Reading a nanobody interface with the phosphatase PtpB

The starting design is a 113-residue nanobody that sits against a helix and a neighboring loop of its target, the low molecular weight protein-tyrosine-phosphatase PtpB from Staphylococcaceae. Nothing here is measured: every structure and every effect on binding is a computed prediction.

Target sequence: MRIIFVCTGNTCRSPLAESIAKQYMPDIEIESRGIFAMDGAPVSAHSMDILKSKGYPEPDSAQSLGDGVNEADLILTMTREHQQIIQSMDPDVHNVFTLNEYVGLDGDIADPIGGSKATYEKAFEQIDHAVRLLSKKLENEQ

Starting binder sequence: QVQLQESGGGLVQPGGSLRLSCAASGTAISSLFLGWYRQAPGKERELVASINSRGKTGYAESVEGRFTISRDNVKNTLYLQMNSLKPEDTAMYYCRDFETGSWGQGTQVTVSS

Predicted structure:
Amino acid sequence: MRIIFVCTGNTCRSPLAESIAKQYMPDIEIESRGIFAMDGAPVSAHSMDILKSKGYPEPDSAQSLGDGVNEADLILTMTREHQQIIQSMDPDVHNVFTLNEYVGLDGDIADPIGGSKATYEKAFEQIDHAVRLLSKKLENEQ
Amino acid sequence: QVQLQESGGGLVQPGGSLRLSCAASGTAISSLFLGWYRQAPGKERELVASINSRGKTGYAESVEGRFTISRDNVKNTLYLQMNSLKPEDTAMYYCRDFETGSWGQGTQVTVSS
């Protein structure tokens, strides 16, 4: 099984989701991408600091989604807008959801870019909660 | 910083056509990932059409085959050609830059039944 987490730049939110998911689901192939990523851009310092402080795996630099939508079993986006963009450009794809929707939560995971460390910590907590639910959901579906 | 200004809305009969324009300033439109959204009274804004920096387009199912998104790099302008208009297409239409999250002011399209 291969899961791709998606945000805009792959520097703030989806790297957090990737690292958290690798911790909870070590047997699943986990990646992250950005719809408008600059390949090789570093993960945000706040996001990296949070992951390091909690002992999570460190993600690689940013990568663009490109055509990767065709190679994943599940695509989980940070926002409904991300999901709608992907779906509109590939209408035959049926495996694209927001992370929150997929696990039964409401709303978007807001972009912390330009915000304080506390803003990044809020995004981390939202993502951690959703990924814990994802892990339980996928265990029940073995 | 990108600034977006919509125009071209108006009153049109069912089956008619309109072309919306979104003039961009502050950056070249050819490098942007852009879209058109619409909002009918009492509803959430919904994505209508999008165009990425490589020129790939996407459409909502409700407008597929009737609407065409395009851009003119010389005029630095995004377009939405709307054909075969229906009363259900009545809404405020907005352009958006997905990278920055910037919105235009909106232009009203009214399709009279």

Numbering runs sequentially along each chain, without antibody conventions. On the target helix, Glu81 takes a hydrogen bond from the binder's Tyr37 and a salt bridge from its Arg96. The binder's Phe33, Leu47 and Phe98 gather around target Ile85, its Lys56 pairs with target Asp90, and its Glu99 rests on the target loop at Phe36. Each variant builds on the running best, initially this design, and all substitutions are in the binder.

The first variant is F33L, in CDR1, where the phenylalanine lies against target Ile35, Ile85 and Met89. Relative to the running best, F33L makes the nanobody an equivalent predicted binder, and it is not kept. The variant has no reliable pose, but the tie suggests that the aromatic ring is dispensable.

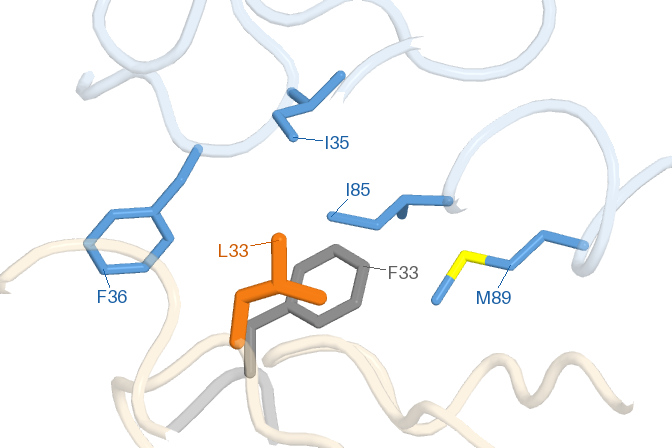
F33L beside target Ile35, Phe36, Ile85 and Met89, with the old side chain gray, the new one orange and target residues blue. Here and below, any dashes link polar atoms that lie close in one sampled model; the text counts only contacts that most of the models share.

I51G/G58I/Y59L alters CDR2, where Ile51 grazes target Met89, Gly58 grazes Ser88 and Met89, and Tyr59 grazes Ser88. When it is modeled, the complex is destabilized. No dependable pose emerges. Removing an isoleucine could loosen the fold and replacing a glycine could crowd the helix, but the three effects cannot be separated.

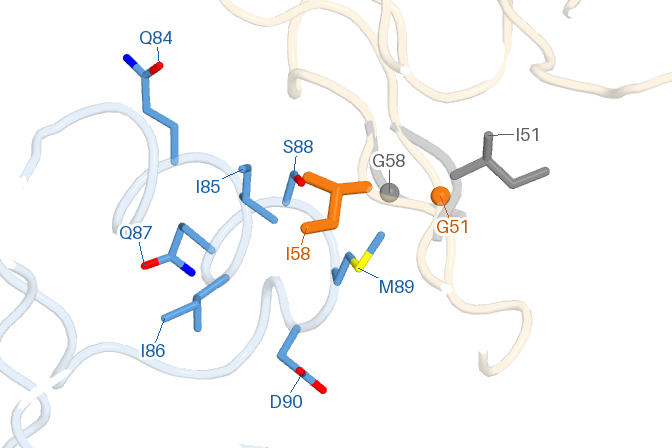
G58I and I51G, laid onto the earlier design's pose, near target Gln84 through Asp90.

F33P again replaces the ring that touches target Ile35, Ile85 and Met89. Carrying it, the nanobody is predicted to be a stronger binder, and it becomes the running best. Pro33 gives up those contacts for target Phe36, which the binder's Asn52 now also meets. Proline restrains the backbone and stacks well on aromatic rings, and either property may help here.

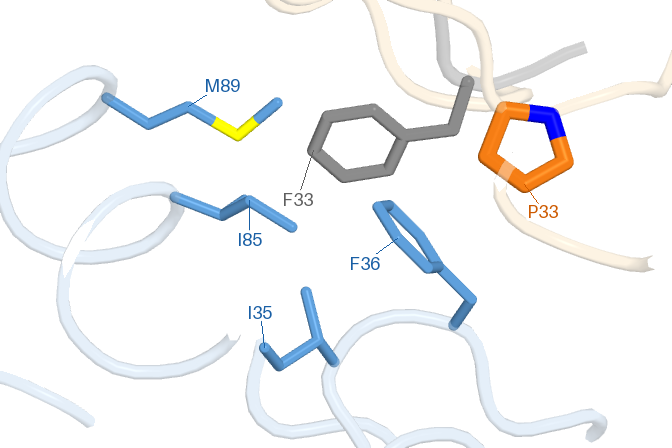
F33P with target Ile35, Phe36, Ile85 and Met89.

P33W exchanges that proline, resting on target Phe36, for tryptophan. Here predicted binding gets much worse. The pose is uncertain, but the largest side chain plausibly overfills a site that accommodates proline, leucine or phenylalanine.

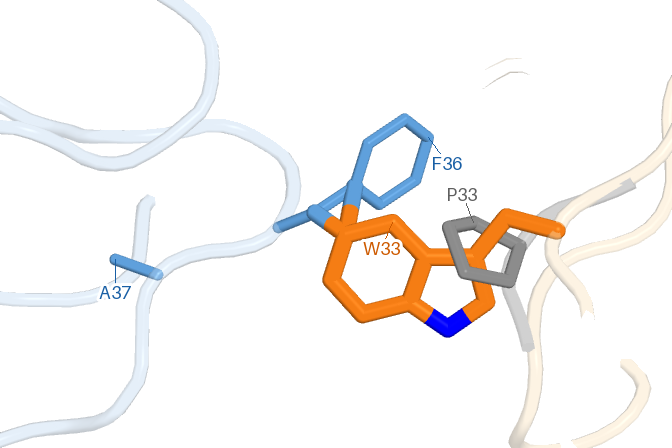
P33W with target Phe36 and Ala37.

P33I/T57L/G58L replaces the same proline along with Thr57 and Gly58, which both brush target Ser88 and Met89. Relative to the running best, this makes a far poorer predicted binder, with no trustworthy pose. Losing the proline and adding bulk beside the helix are both possible causes.

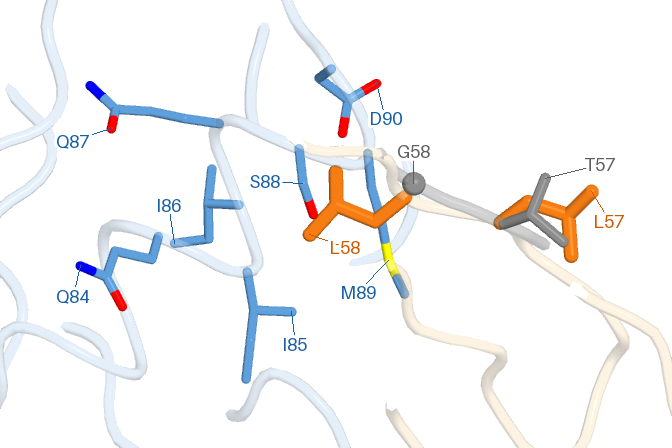
G58L and T57L, laid onto the earlier design's pose, near target Gln84 through Asp90.

R54G removes a CDR2 arginine that only skims target Ser64. When it is modeled, the complex is essentially unaffected, and the arginine stays. Gly54 makes no lasting target contact, so this position seems to contribute little.

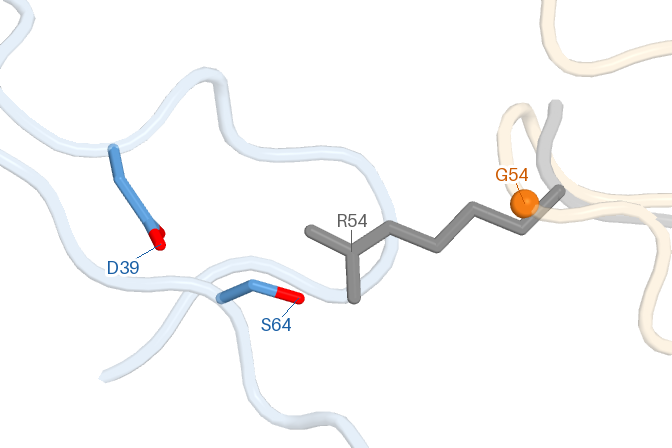
R54G with target Asp39 and Ser64.

T57Q lengthens a side chain in faint contact with target Ser88 and Met89. Carrying it, the nanobody is predicted to bind much like the running best, which stands. Gln57 just reaches Met89, and its amide finds no target partner.

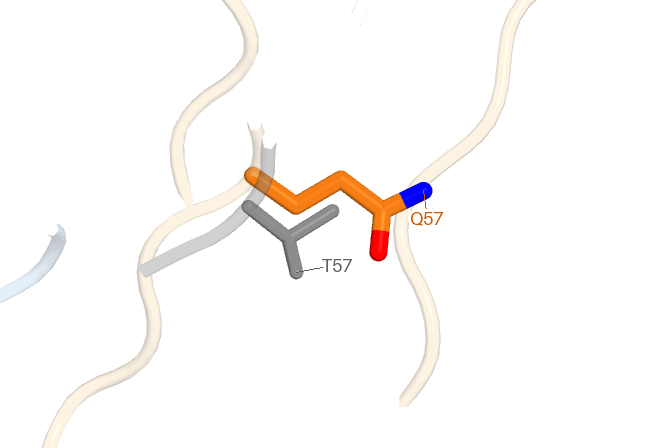
T57Q, with no target residue close enough to draw.

G58Y puts an aromatic ring on the glycine that skirts target Ser88 and Met89. Predicted binding gets much worse, and no reliable pose is found. This single substitution implicates position 58 directly. The backbone probably passes too near the helix to leave room for a large side chain, which would also fit the losses in the variants containing G58I and G58L.

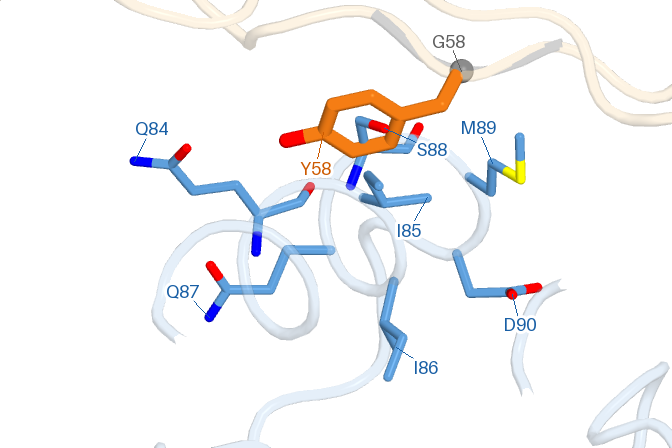
G58Y, laid onto the earlier design's pose, near target Gln84 through Asp90.

T57V/Y59W/F98W spans CDR2 and CDR3. In the running best, Thr57 brushes target Ser88 and Met89, Tyr59 shares a backbone-to-backbone hydrogen bond with Ser88, and Phe98 contacts Phe36, Glu81 and Ile85. The combination makes a far poorer predicted binder, without a dependable pose. Either tryptophan could be too large, though neither is tested alone.

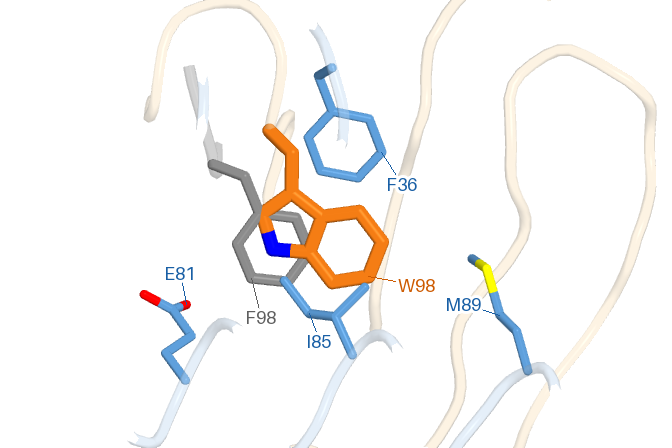
F98W with target Phe36, Glu81, Ile85 and Met89.

N52S/K56L/T57I changes Asn52, which touches target Phe36; Lys56, which lies along Met89 and pairs with Asp90; and Thr57, at the fringe of Ser88 and Met89. When it is modeled, the complex is destabilized and its pose is uncertain. Leucine cannot form the lysine's salt bridge, a reasonable but unproven explanation.

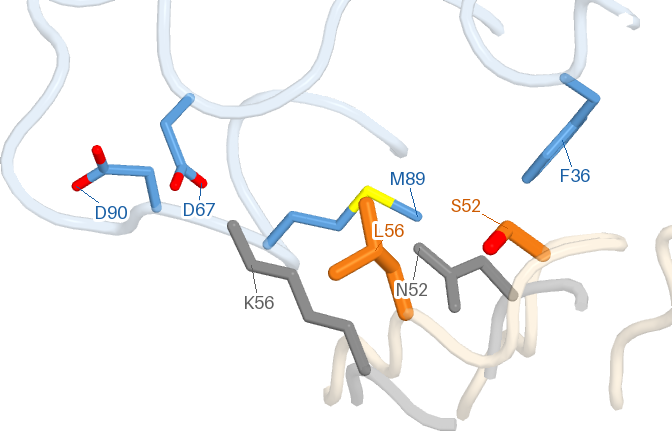
K56L and N52S with target Phe36, Asp67, Met89 and Asp90.

T57S trims a methyl group from the threonine bordering target Ser88 and Met89. Carrying it, the nanobody is predicted to be no different a binder, so threonine remains. Ser57 still grazes Met89. Since longer and shorter polar residues both serve, this side chain probably does little at the interface.

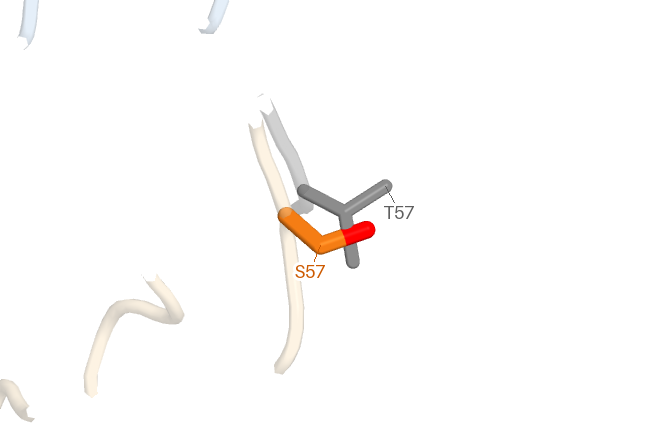
T57S, with no target residue near enough to show.

F98L replaces the CDR3 ring lying against target Phe36, Glu81 and Ile85. Predicted binding gets worse. There is no trustworthy pose to inspect, but leucine, though still hydrophobic, may lack the flat surface needed to span loop and helix.

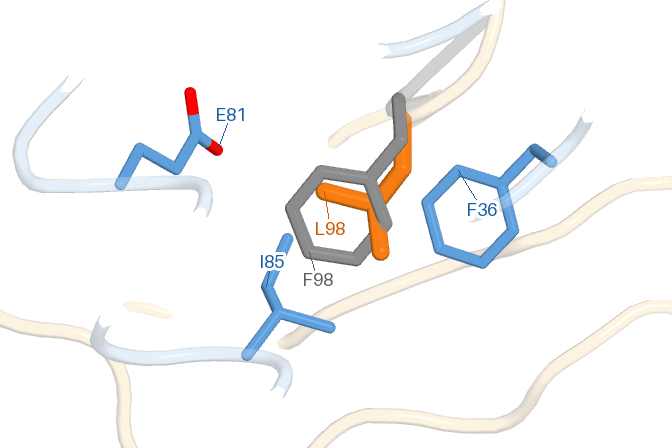
F98L with target Phe36, Glu81 and Ile85.

S50P removes a CDR2 serine that hydrogen-bonds to target Ser88. Relative to the running best, it makes a far better predicted binder and is carried forward. Pro50 nestles against target Ile85 and Met89, while the binder's Phe98 loses its contact with Glu81. Covering those hydrophobic side chains, which Phe33 once touched, apparently outweighs a hydrogen bond that water can replace. A stiffer backbone may also help.

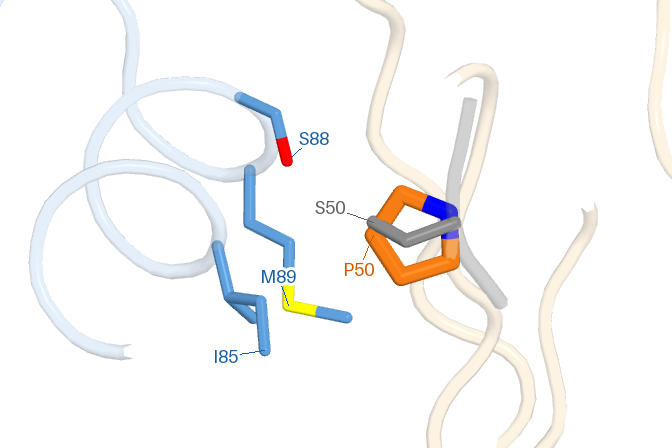
S50P with target Ile85, Ser88 and Met89.

F98I changes the phenylalanine that now contacts target Phe36 and Ile85. When it is modeled, the complex is greatly destabilized. Ile98 keeps both partners, but the binder's Pro50 loses Ile85. The branched side chain may disturb the surrounding packing; together with F98L, this suggests that shape matters here beyond hydrophobicity.

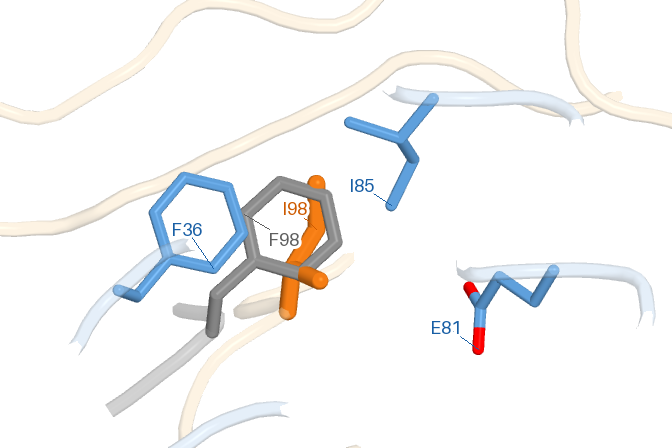
F98I with target Phe36, Glu81 and Ile85.

N52S/S53M/E99R alters Asn52, on target Phe36; Ser53, which has no lasting target contact; and Glu99, which by now only skims Met38. Carrying all three, the nanobody is predicted to be a stronger binder and becomes the running best. Ser52 keeps Phe36, Met53 joins it there, Arg99 grazes Phe36 and Met38, and the binder's Phe98 regains Glu81. Extra nonpolar cover for Phe36 is an appealing explanation, but no substitution can be credited alone. N52S also appeared in a losing combination, on a different background.

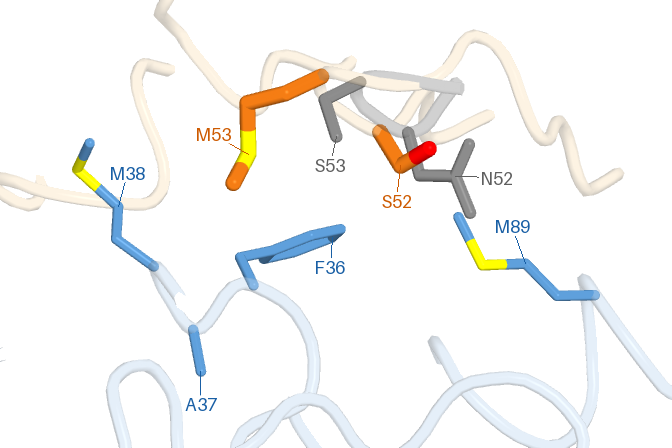
N52S and S53M with target Phe36, Ala37, Met38 and Met89.

S52D/T57D/R96K changes Ser52, on target Phe36; Thr57, just reaching Met89; and Arg96, paired with Glu81. Predicted binding stays about where it was, and the variant is not kept. Both aspartates retain the old contacts, and Lys96 preserves the salt bridge, suggesting that either positive residue can serve.

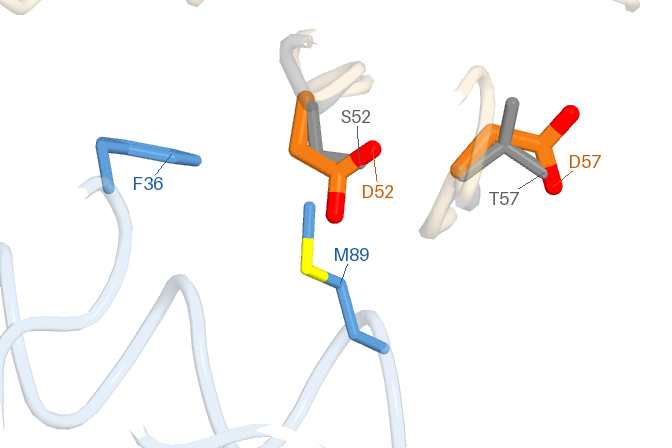
S52D and T57D with target Phe36 and Met89.

The best design overall carries F33P/S50P/N52S/S53M/E99R. It is predicted to bind far better than the start, and its interface is modeled with confidence.

Final binder sequence: QVQLQESGGGLVQPGGSLRLSCAASGTAISSLPLGWYRQAPGKERELVAPISMRGKTGYAESVEGRFTISRDNVKNTLYLQMNSLKPEDTAMYYCRDFRTGSWGQGTQVTVSS

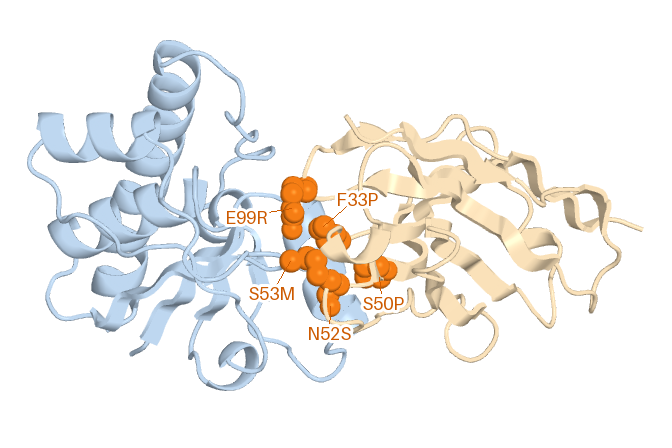
The whole final complex, target pale blue and binder pale orange, with side chains that differ from the start as orange spheres.

For this target, the predictions favor close-fitting nonpolar cover over Phe36, Ile85 and Met89. On the binder, that means proline at 33 against Phe36, proline at 50 against Ile85 and Met89, and phenylalanine at 98 bridging loop and helix. Ser52 and Met53 also meet Phe36, though their separate worth is unknown, and the untested Leu47 lies on Gln84 and Ile85.

Around that patch, the favored designs keep polar anchors: Tyr37 and a positive residue at 96 for target Glu81, Lys56 for Asp90, and the backbone of residue 59 for Ser88. Position 54 tolerates glycine, and 57 accepts several polar residues. The predictions argue against tryptophan at 33, leucine or isoleucine at 98, and bulk in place of Gly58, and less directly against giving up the charge at 56.